Mutating a minibinder against a SnoaL-like domain protein

Target, a SnoaL-like domain protein: MMVKEAENLENQENLELFCNEWLNAWTGNKPKNLIDFYADDTYYRDPANSEGINGCEHLLNYFEKLLKRNPNWKWELIELFPTEKGFNFKWKSTIPIGTEQIIEYGMDIVELEPSNKRKIKRNEVYFDRTQFFSTLKKKM

Starting binder: MPTALEVVKYLVNKAKKAGAMTPEIKSLLDKLLDKAEKGEFDDEALELLDEFFDLYSDHPNFDPDDGFQYESFIIISIFRQQ

This is the structural model for those sequences.
């Protein structure tokens, strides 16, 4: 139906706009800007926190360390897939190392707070670490 | 995947080469090495890693362009999988 298709396209565009704003906050040492995208009782996990982090206070502490250590890590939205509760998306990560760079791709699960779709209720980060392991191993 | 022991030995060598082996950094690395040799990858080991990364990145000889950024993230993830 054309009305449903127009609503889906508008939903897609709104989610992509949100995702791009959120990804921009991951670059630089701006943890308070990044945490503003998360609900108070959010859940977060990535490979360095595979057991998960519960709550905005604990997550802010992690973001403070992560962003201080990774101020130049760049993130690009490649493709976004709306879901019932938010979206999943594919990203491209660029990590500068001197005059070279590491390029990595991965995926996130993102669920938004039902009462405020500008707040992330659940965020899970997944990617294949093989390239990072190989690069680190060569330096050993 | 590198082992936690290989990673700690790498960190020891990195700190030595950088001229950043302060008594505090050496103490943390000695504790990490002991944990890695015993196969003890608990919350204390993760806290020691975290403290090491903070002290090392604050050291005057720290080079932000040597790849340390992704190393801190990926090394923590290695310990989580041991």
């Amino acid at each position: 139906m054309m009305v449903k298709e127009a609503e889906n396209l508008e939903n897609q565009e709104n989610l992509e706009l949100f995702c791009n704003e959120w990804l921009n906050a991951w670059t630089g040492n701006k943890p308070k800007n990044l945490i503003d995208f998360y609900a108070d009782d959010t859940y977060y996990r990535d490979p360095a926190n595979s057991e998960g982090i519960n709550g905005c206070e604990h997550l802010l502490n992690y973001f403070e360390k992560l962003l201080k250590r990774n101020p130049n890590w760049k993130w690009e939205l490649i493709e976004l897939f709306p879901t019932e509760k938010g979206f999943n998306f594919k990203w491209k990560s660029t990590i500068p190392i001197g005059t070279e760079q590491i390029i990595e791709y991965g995926m996130d699960i993102v669920e938004l707070e039902p009462s405020n779709k500008r707040k992330i209720k659940r965020n899970e980060v997944y990617f294949d670490r093989t390239q990072f392991f190989s690069t680190l191993k060569k330096k050993m | 995947m590198p082992t936690a022991l290989e990673v700690v030995k790498y960190l020891v060598n990195k700190a030595k080469k950088a001229g950043a082996m302060t008594p505090e950094i050496k103490s943390l690395l000695d504790k990490l090495l002991d944990k890695a040799e015993k196969g003890e990858f608990d919350d204390e080991a993760l806290e020691l890693l975290d403290e090491f990364f903070d002290l090392y990145s604050d050291h005057p000889n720290f080079d932000p362009d040597d790849g340390f950024q992704y190393e801190s993230f990926i090394i923590i993830s290695i310990f989580r999988q041991q």

Every structure, gain and loss described here is a computational estimate rather than a measurement.

1. What does Tyr10Lys/Asp65Ser do to target engagement? Tyr10, in the binder's first helix, rests against the target's Leu136, Lys139 and Met140, while loop residue Asp65 forms a backbone hydrogen bond with target Gly98. Prediction: probably much weaker engagement. The mutant has no reliable modelled placement, so its contacts cannot be read. Trading an aromatic ring for a positive charge beside target Lys139 may contribute.

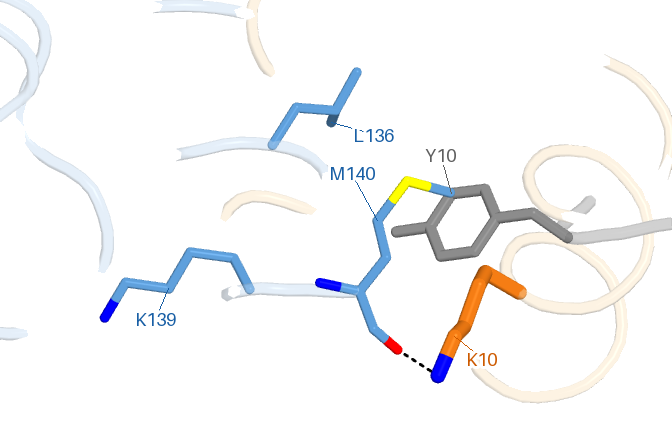
Tyr10Lys, with the old side chain in gray, the new one in orange, and target Leu136, Lys139 and Met140 in blue. Dashes in these pictures mark polar contacts in a single prediction; the discussion ignores those that don't recur across predictions.

2. Is binding lower or higher after Phe53Leu/Asp54Glu? Both sit in the binder's third helix, where Phe53 leans on target Arg69 and Asp54 forms a salt bridge with it. Prediction: lower. Leu53 still touches Arg69, but the longer Glu54 pairs with target Lys68 instead. The binder's fourth helix also loses contacts with target Pro47 and Ala48, suggesting that even conservative substitutions can shift the fit.

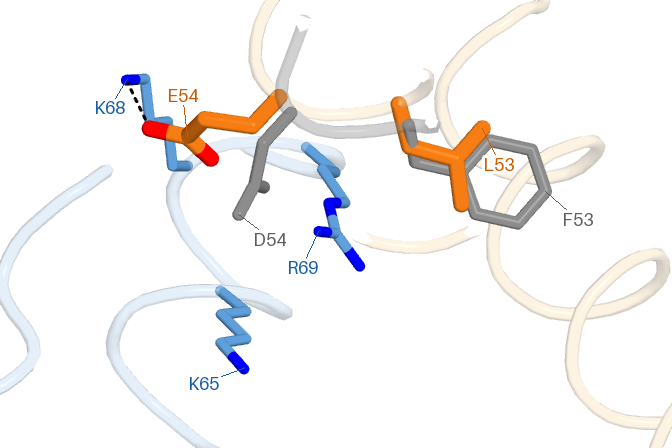
Phe53Leu and Asp54Glu with target Lys65, Lys68 and Arg69.

3. Good or bad for binding: Phe53Asn/Asp66Gln? Binder Phe53 lies against target Arg69, and binder Asp66, in a loop, hydrogen-bonds through its backbone to target Lys139. Prediction: bad. Asn53 stays in touch with Arg69, but Gln66 only grazes Lys139. A small amide probably covers the arginine less well than a ring does, and an acid is gone from beside a lysine. Polar contacts gained elsewhere do not compensate.

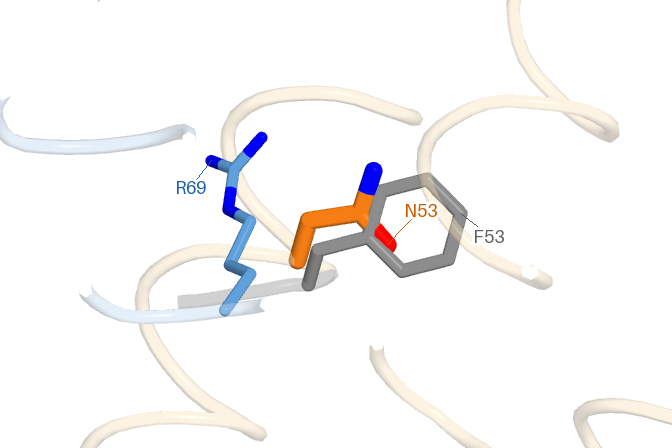
Phe53Asn with target Arg69.

4. Does Tyr10Asp/Asp66Pro retain, exceed or fall short of the binding of the best design so far? Binder Tyr10 covers target Leu136, Lys139 and Met140, and the backbone of binder Asp66 bonds to Lys139. Prediction: it falls far short. Asp10 reaches only Met140, and Pro66 loses the hydrogen bond, merely brushing target Pro96, Ile97 and Gly98. Lost nonpolar coverage and a stiffened loop are both plausible causes.

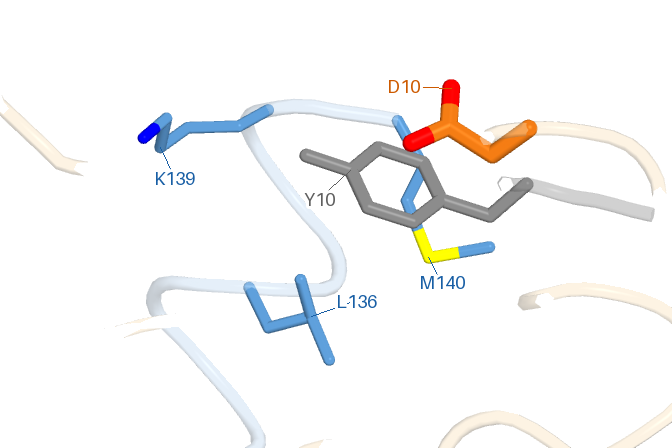
Tyr10Asp with target Leu136, Lys139 and Met140.

5. Does Glu6Tyr/Arg80Gly make the binder less effective? Glu6, in its first helix, forms a salt bridge with target Lys137 and touches Met140. Arg80, in its fourth, lies against target Ala48 and hydrogen-bonds to that residue's backbone. Prediction: yes, much less effective. No dependable arrangement of the complex emerges. Tyrosine cannot form the salt bridge, and glycine has no side chain and tends to loosen helices, so either could be responsible.

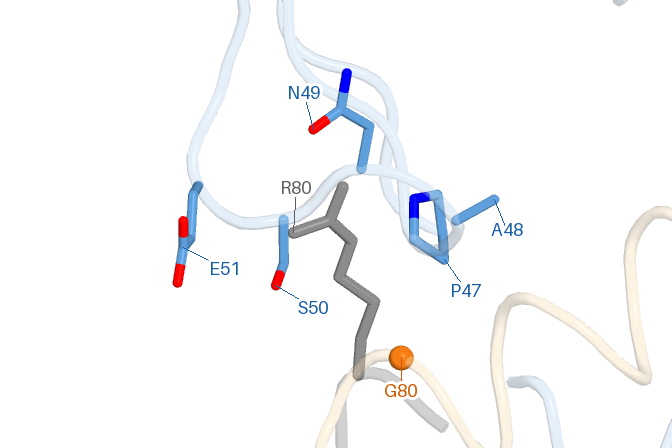
Arg80Gly with the target loop from Pro47 to Glu51.

6. Would Phe73Tyr/Arg80Asn be a gain or a loss for binding? Phe73, in the binder's fourth helix, nestles among target Asp46, Pro47, Ala48, Trp73 and Phe127, and binder Arg80 rests on and bonds to Ala48. Prediction: a loss. Tyr73 gives up Pro47, while Asn80 keeps the hydrogen bond but not the packing. Binder Ile76 and Ser77 also lose contacts, so the added hydroxyl or the shorter side chain may unsettle this helix.

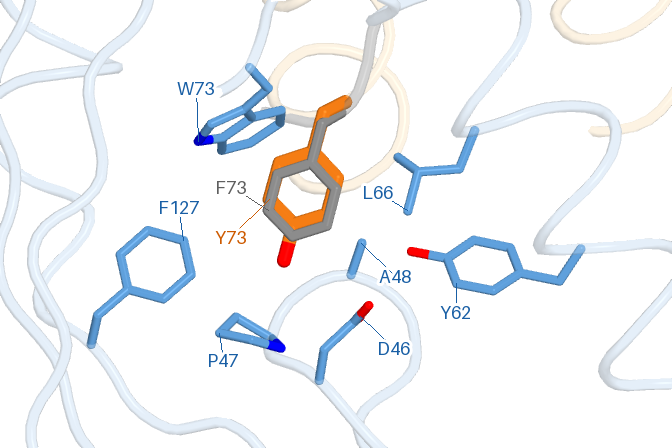
Phe73Tyr with target Asp46, Pro47, Ala48, Trp73 and Phe127.

7. How does Glu71Asp/Phe73Ile affect engagement? In the binder's fourth helix, Glu71 touches target Leu136 and pairs with Lys139, while Phe73 fills the pocket between the target's Asp46–Ala48 loop, Trp73 and Phe127. Prediction: probably weaker engagement. Asp71 preserves the glutamate's contacts, but Ile73 meets only target Leu66 and Trp73. A short, branched side chain seems unable to span the pocket, though it is not tested alone.

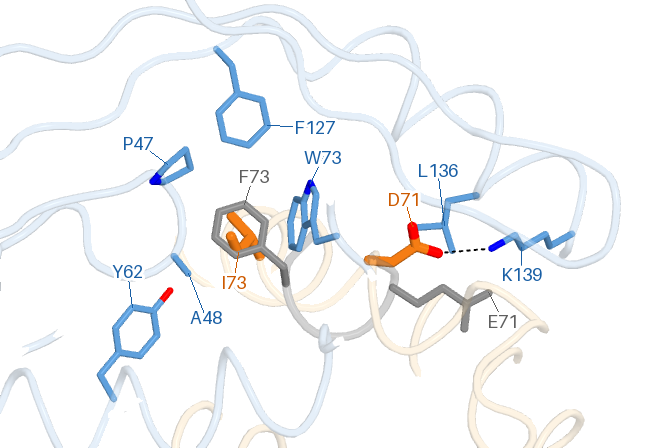
Phe73Ile and Glu71Asp with target Pro47, Ala48, Trp73, Phe127, Leu136 and Lys139.

8. Is binding lower or higher after Gly67Phe/Phe73Arg? Gly67, in a binder loop, only skims target Ile97 and Lys139, whereas binder Phe73 occupies the pocket by target Pro47 and Phe127. Prediction: much lower. Phe67 gains packing against target Ile97, Ile102, Thr135, Leu136 and Lys139. Arg73 pairs with target Asp46 but leaves Pro47 and Phe127, and binder Glu71 loses its salt bridge. Burying a charge, or replacing a flexible glycine, may cost more than the new contacts return.

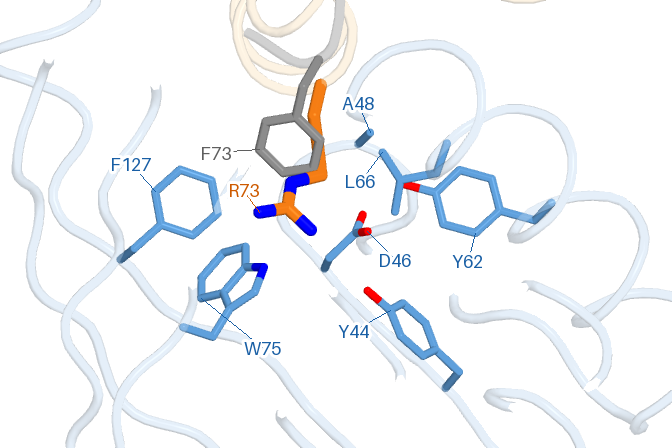
Phe73Arg with target Tyr44, Asp46, Ala48, Tyr62, Leu66, Trp75 and Phe127.

9. Good or bad for binding: Tyr10Ile/Asp50Gln/Asp65Thr? Binder Tyr10 contacts target Leu136, Lys139 and Met140. Asp50, in the binder's third helix, forms salt bridges with target Lys65 and Arg69, and binder Asp65 bonds backbone to backbone with target Gly98. Prediction: very bad. The mutant's position on the target is too uncertain to interpret. Neutral glutamine cannot supply those salt bridges, but the other substitutions may matter as much.

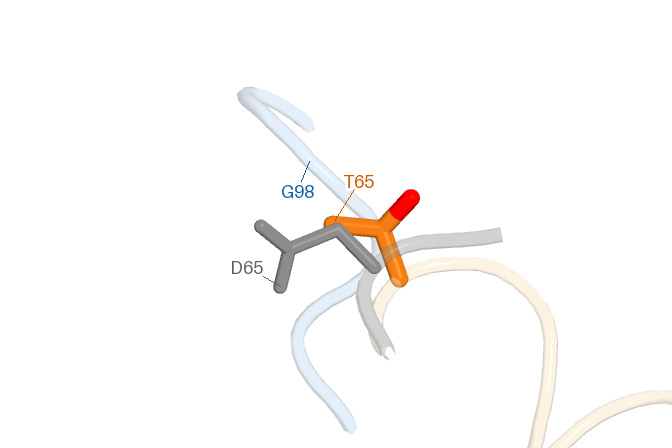
Asp65Thr with target Gly98, the mutant laid onto the earlier design's pose.

10. Does His59Asp/Tyr70Trp retain, exceed or fall short of the binding of the best design so far? His59, in a binder loop, has no lasting target contact, while Tyr70, in the fourth helix, lies against target Ile95, Ile97 and Ile102. Prediction: it exceeds it, and both substitutions are carried forward. Trp70 keeps those isoleucines, adds target Trp73, Phe132, Thr135 and Leu136, and makes a backbone hydrogen bond to target Asn70. The larger ring probably fills this hydrophobic hollow better, although Asp59, still out of contact, could help indirectly.

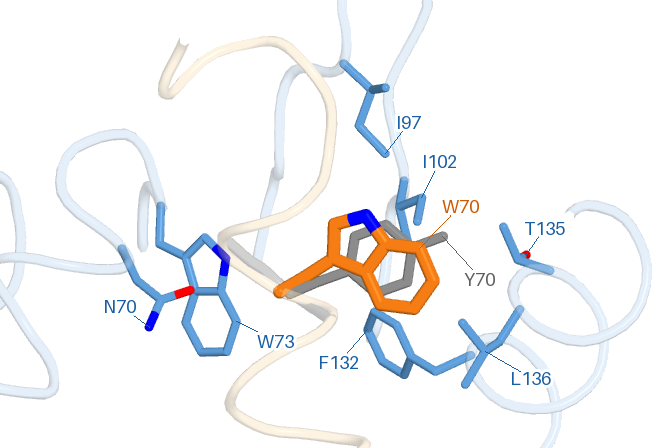
Tyr70Trp with target Asn70, Trp73, Ile97, Ile102, Phe132, Thr135 and Leu136.

11. Does Glu6Asp/Tyr10Met make the binder less effective? In its first helix, Glu6 pairs with target Lys137 and touches Met140, and Tyr10 spans target Leu136, Lys139 and Met140. Prediction: yes, much less effective. Asp6 keeps Met140 but loses the salt bridge, and Met10 no longer meets Lys139. Keeping an acid and a hydrophobic residue here is apparently not enough, perhaps because reach and shape also count.

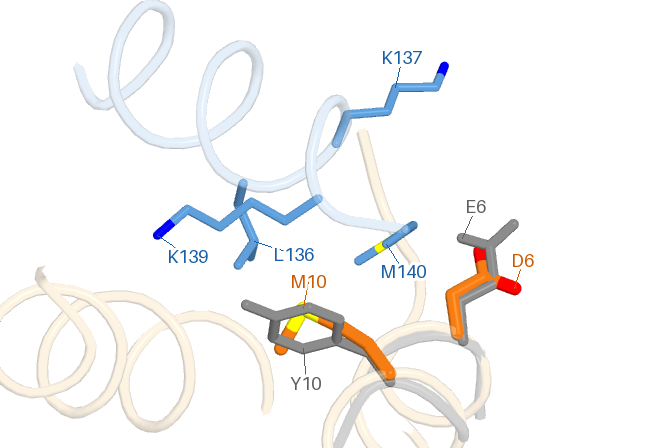
Glu6Asp and Tyr10Met with target Leu136, Lys137, Lys139 and Met140.

12. Would Ala4Pro/Ser57Glu be a gain or a loss for binding? Ala4, early in the binder's first helix, makes no consistent target contact, and Ser57, in its third, just grazes target Lys68. Prediction: a gain, and both substitutions stay. Pro4 remains off the interface, and Glu57 only brushes target Lys68 and Arg69, so direct contacts explain little. An extra acid may suit this positive patch, and proline is often comfortable at the start of a helix.

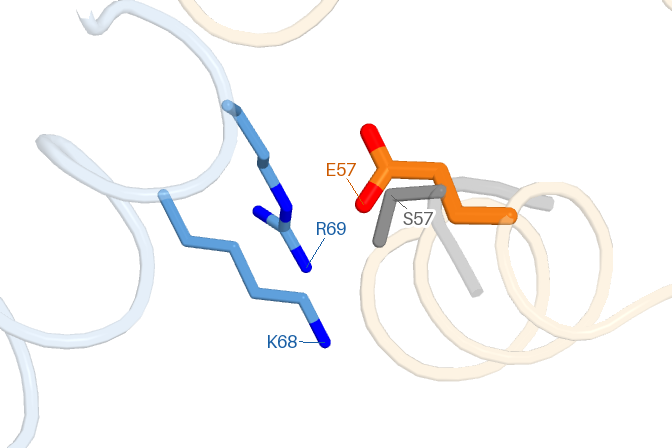
Ser57Glu with target Lys68 and Arg69.

13. What does Glu71Lys/Ser72Glu/Phe73Tyr do to engagement? In the binder's fourth helix, Glu71 touches target Leu136 and pairs with Lys139, Ser72 skims target Arg69 and Asn70, and Phe73 sits in the pocket by target Pro47. Prediction: probably much weaker engagement. Glu72 gains a salt bridge with Arg69, and Tyr73 hydrogen-bonds to target Asp46 and Ala48 but loses target Pro47 and Trp73. Lys71 puts a positive charge against Lys139, and binder Tyr10 loses Leu136 and Lys139. Repulsion and poorer packing likely outweigh the new bonds.

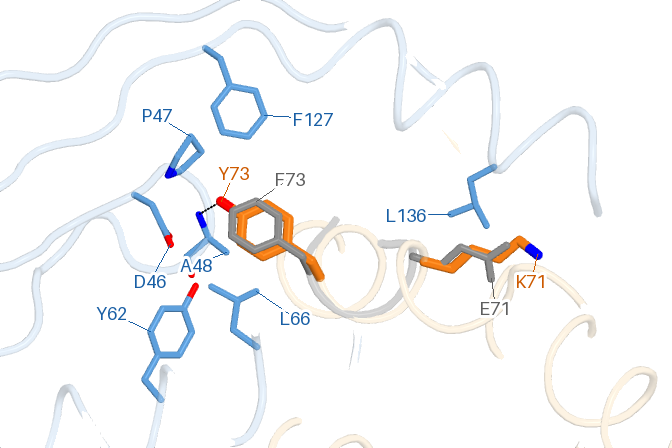
Phe73Tyr and Glu71Lys with target Asp46, Pro47, Ala48, Phe127 and Leu136.

14. Is binding lower or higher after Trp70Phe/Phe73Ile? Binder Trp70 fills the hollow running from the target's isoleucines to its Trp73 and Leu136, and binder Phe73 fills the neighboring pocket. Prediction: much lower. Phe70 loses target Trp73, Leu136 and the hydrogen bond to Asn70, while Ile73 again reaches only target Leu66 and Trp73. Shrinking both side chains probably leaves the center of the interface underfilled.

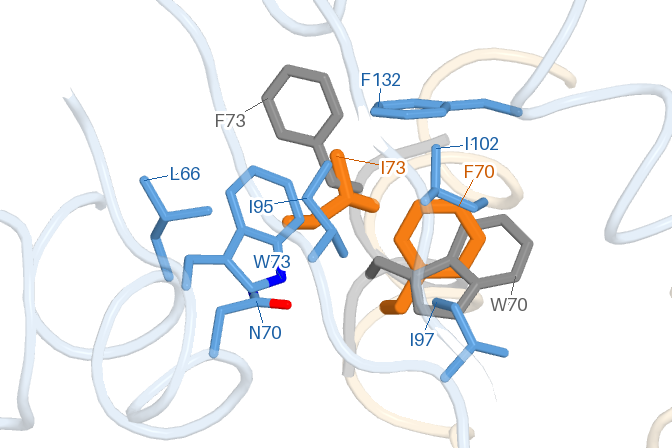
Trp70Phe and Phe73Ile with target Leu66, Asn70, Trp73, Ile95, Ile97, Ile102 and Phe132.

15. Good or bad for binding: Ala18Ser/Leu55Ala/Asp63Ser? These binder residues lie in the first helix, the third helix and a loop, respectively, and none is in regular contact with the target. Prediction: good, and all three are carried forward. The new residues also stay off the interface. Binder Lys14 is no longer close to target Lys139, which may ease repulsion, but binder Asp50 loses a backbone hydrogen bond to target Arg69. The contacts give no clear explanation.

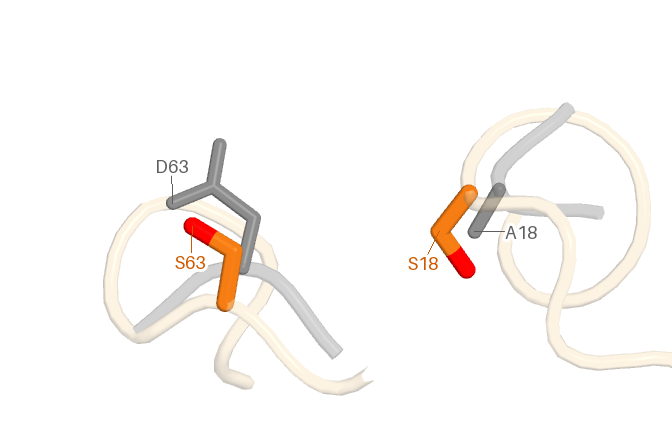
Ala18Ser and Asp63Ser, with no target residue close enough to draw.

16. Does Tyr10Arg/Gln69Met retain, exceed or fall short of the binding of the best design so far? Binder Tyr10 rests on target Leu136, Lys139 and Met140, and binder Gln69, in a loop, makes a backbone hydrogen bond to target Asn70. Prediction: it falls far short. Arg10 keeps the tyrosine's partners and even bonds to the Lys139 backbone, but binder Glu71 loses its salt bridge to that lysine. Met69 trades its hydrogen bond for contact with target Arg69. The added positive charge may disturb the pairing around Lys139.

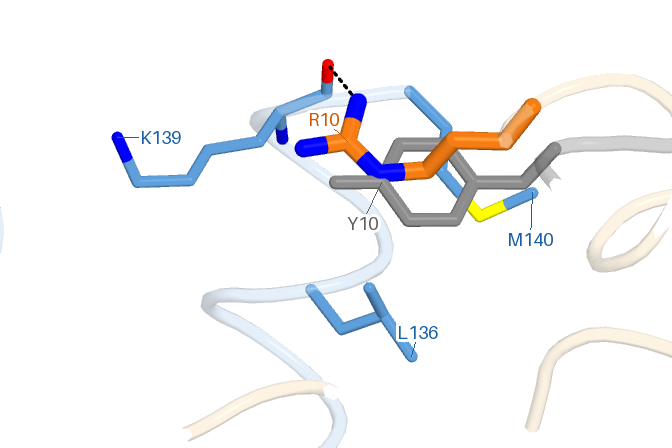
Tyr10Arg with target Leu136, Lys139 and Met140.

17. Does Asp54Ser/Phe73Leu make the binder less effective? Its Asp54 now forms salt bridges with target Lys65 and Arg69, and its Phe73 contacts target Asp46, Pro47, Ala48, Trp73 and Phe127. Prediction: yes, much less effective. Ser54 hardly reaches Lys65, Leu73 only grazes the pocket walls, and binder Asp50 loses its pairing with Arg69. The mutant appears to sacrifice both charge attraction and a snug fit.

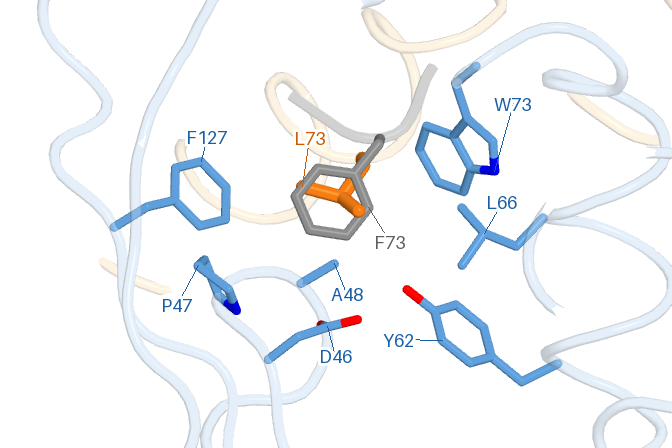
Phe73Leu with target Asp46, Pro47, Ala48, Trp73 and Phe127.

18. Would Tyr10His/Ile76Gln be a gain or a loss for binding? Binder Tyr10 covers target Leu136, Lys139 and Met140, and Ile76, in the binder's fourth helix, touches target Ala48. Prediction: a large loss. Gln76 still meets Ala48, but His10 loses Leu136, as does binder Ile75. Both replacements are more polar, and probably make poorer partners for these nonpolar surfaces.

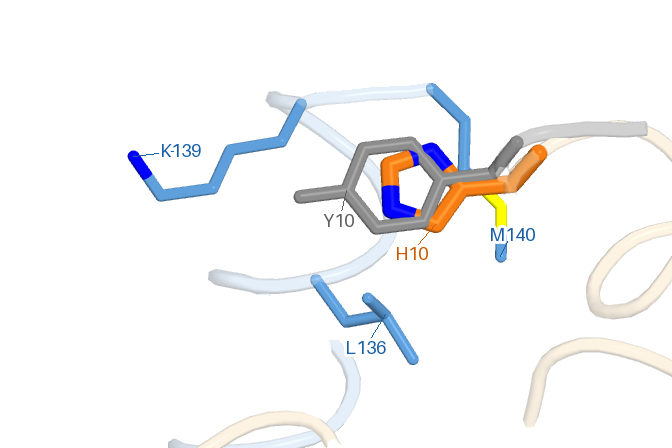
Tyr10His with target Leu136, Lys139 and Met140.

19. How does Glu57Leu/Ser77Gln affect engagement? Binder Glu57 now lies against target Arg69. Ser77, in the binder's fourth helix, touches target Pro47 and hydrogen-bonds to Arg129 through both backbone and side chain. Prediction: probably much weaker engagement. Leu57 contacts target Lys68 and Arg69 but offers them no charge. Gln77 keeps a bond to Arg129, loses the backbone one, and shifts from Pro47 to Ala48. Binder Trp70 and Phe73 also shed contacts, hinting that glutamine is too bulky here.

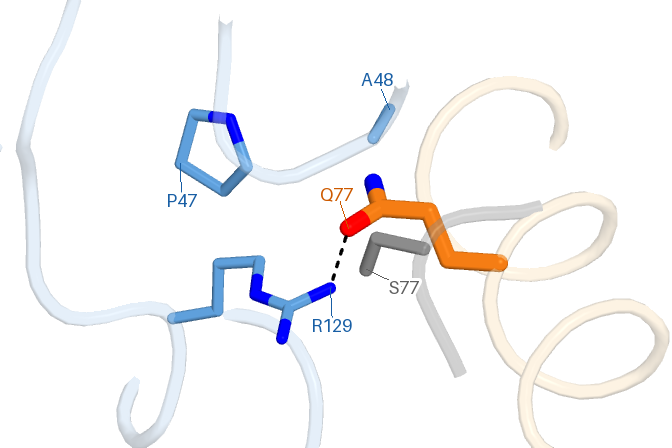
Ser77Gln with target Pro47, Ala48 and Arg129.

The best design overall is mutant 15, which carries Ala4Pro/Ala18Ser/Leu55Ala/Ser57Glu/His59Asp/Asp63Ser/Tyr70Trp. It is predicted to bind far better than the starting design, and its interface is modelled with confidence.

Final binder: MPTPLEVVKYLVNKAKKSGAMTPEIKSLLDKLLDKAEKGEFDDEALELLDEFFDAYEDDPNFSPDDGFQWESFIIISIFRQQ

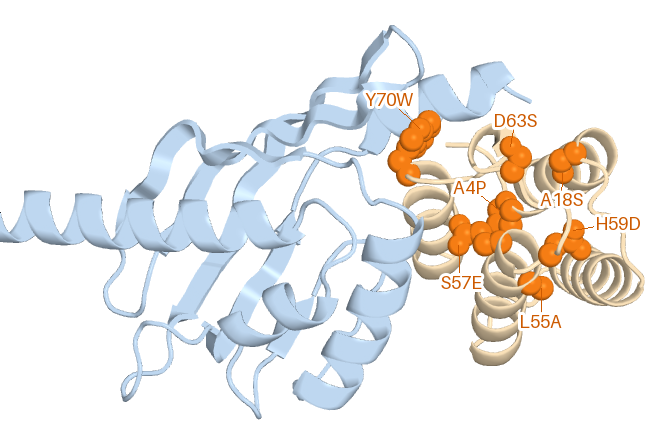
The final complex, with the target in pale blue, the binder in pale orange, and side chains that differ from the start as orange spheres.

What does this target want from a binder? Substitutions always came in groups, so single-position preferences are inferences. The predictions favor a fourth helix anchored by aromatic side chains: Trp70 in the hydrophobic hollow by target Ile95, Ile102 and Phe132, and Phe73 between target Pro47, Trp73 and Phe127. Mutants with tyrosine, isoleucine, leucine or arginine at binder position 73 all fare worse. Binder Ile74, Ile75, Ile76 and Ile78 extend the nonpolar face, a small polar Ser77 bonds to target Arg129, and Arg80 bonds to the backbone of target Ala48.

Around that core, the predictions favor keeping binder Tyr10 against target Leu136, Lys139 and Met140, and meeting the target's positive charges with acids. Binder Glu6 pairs with target Lys137, and Glu71 with Lys139. Binder Asp50, Asp54, Glu57 and Asp58 face the target's Lys65, Lys68 and Arg69, with binder Phe53 covering that arginine.

The predictions disfavor shrinking the aromatic anchors, removing or shortening those acids where they depend on reach, placing positive charge beside target Lys139, and accepting a new polar bond at the expense of close packing.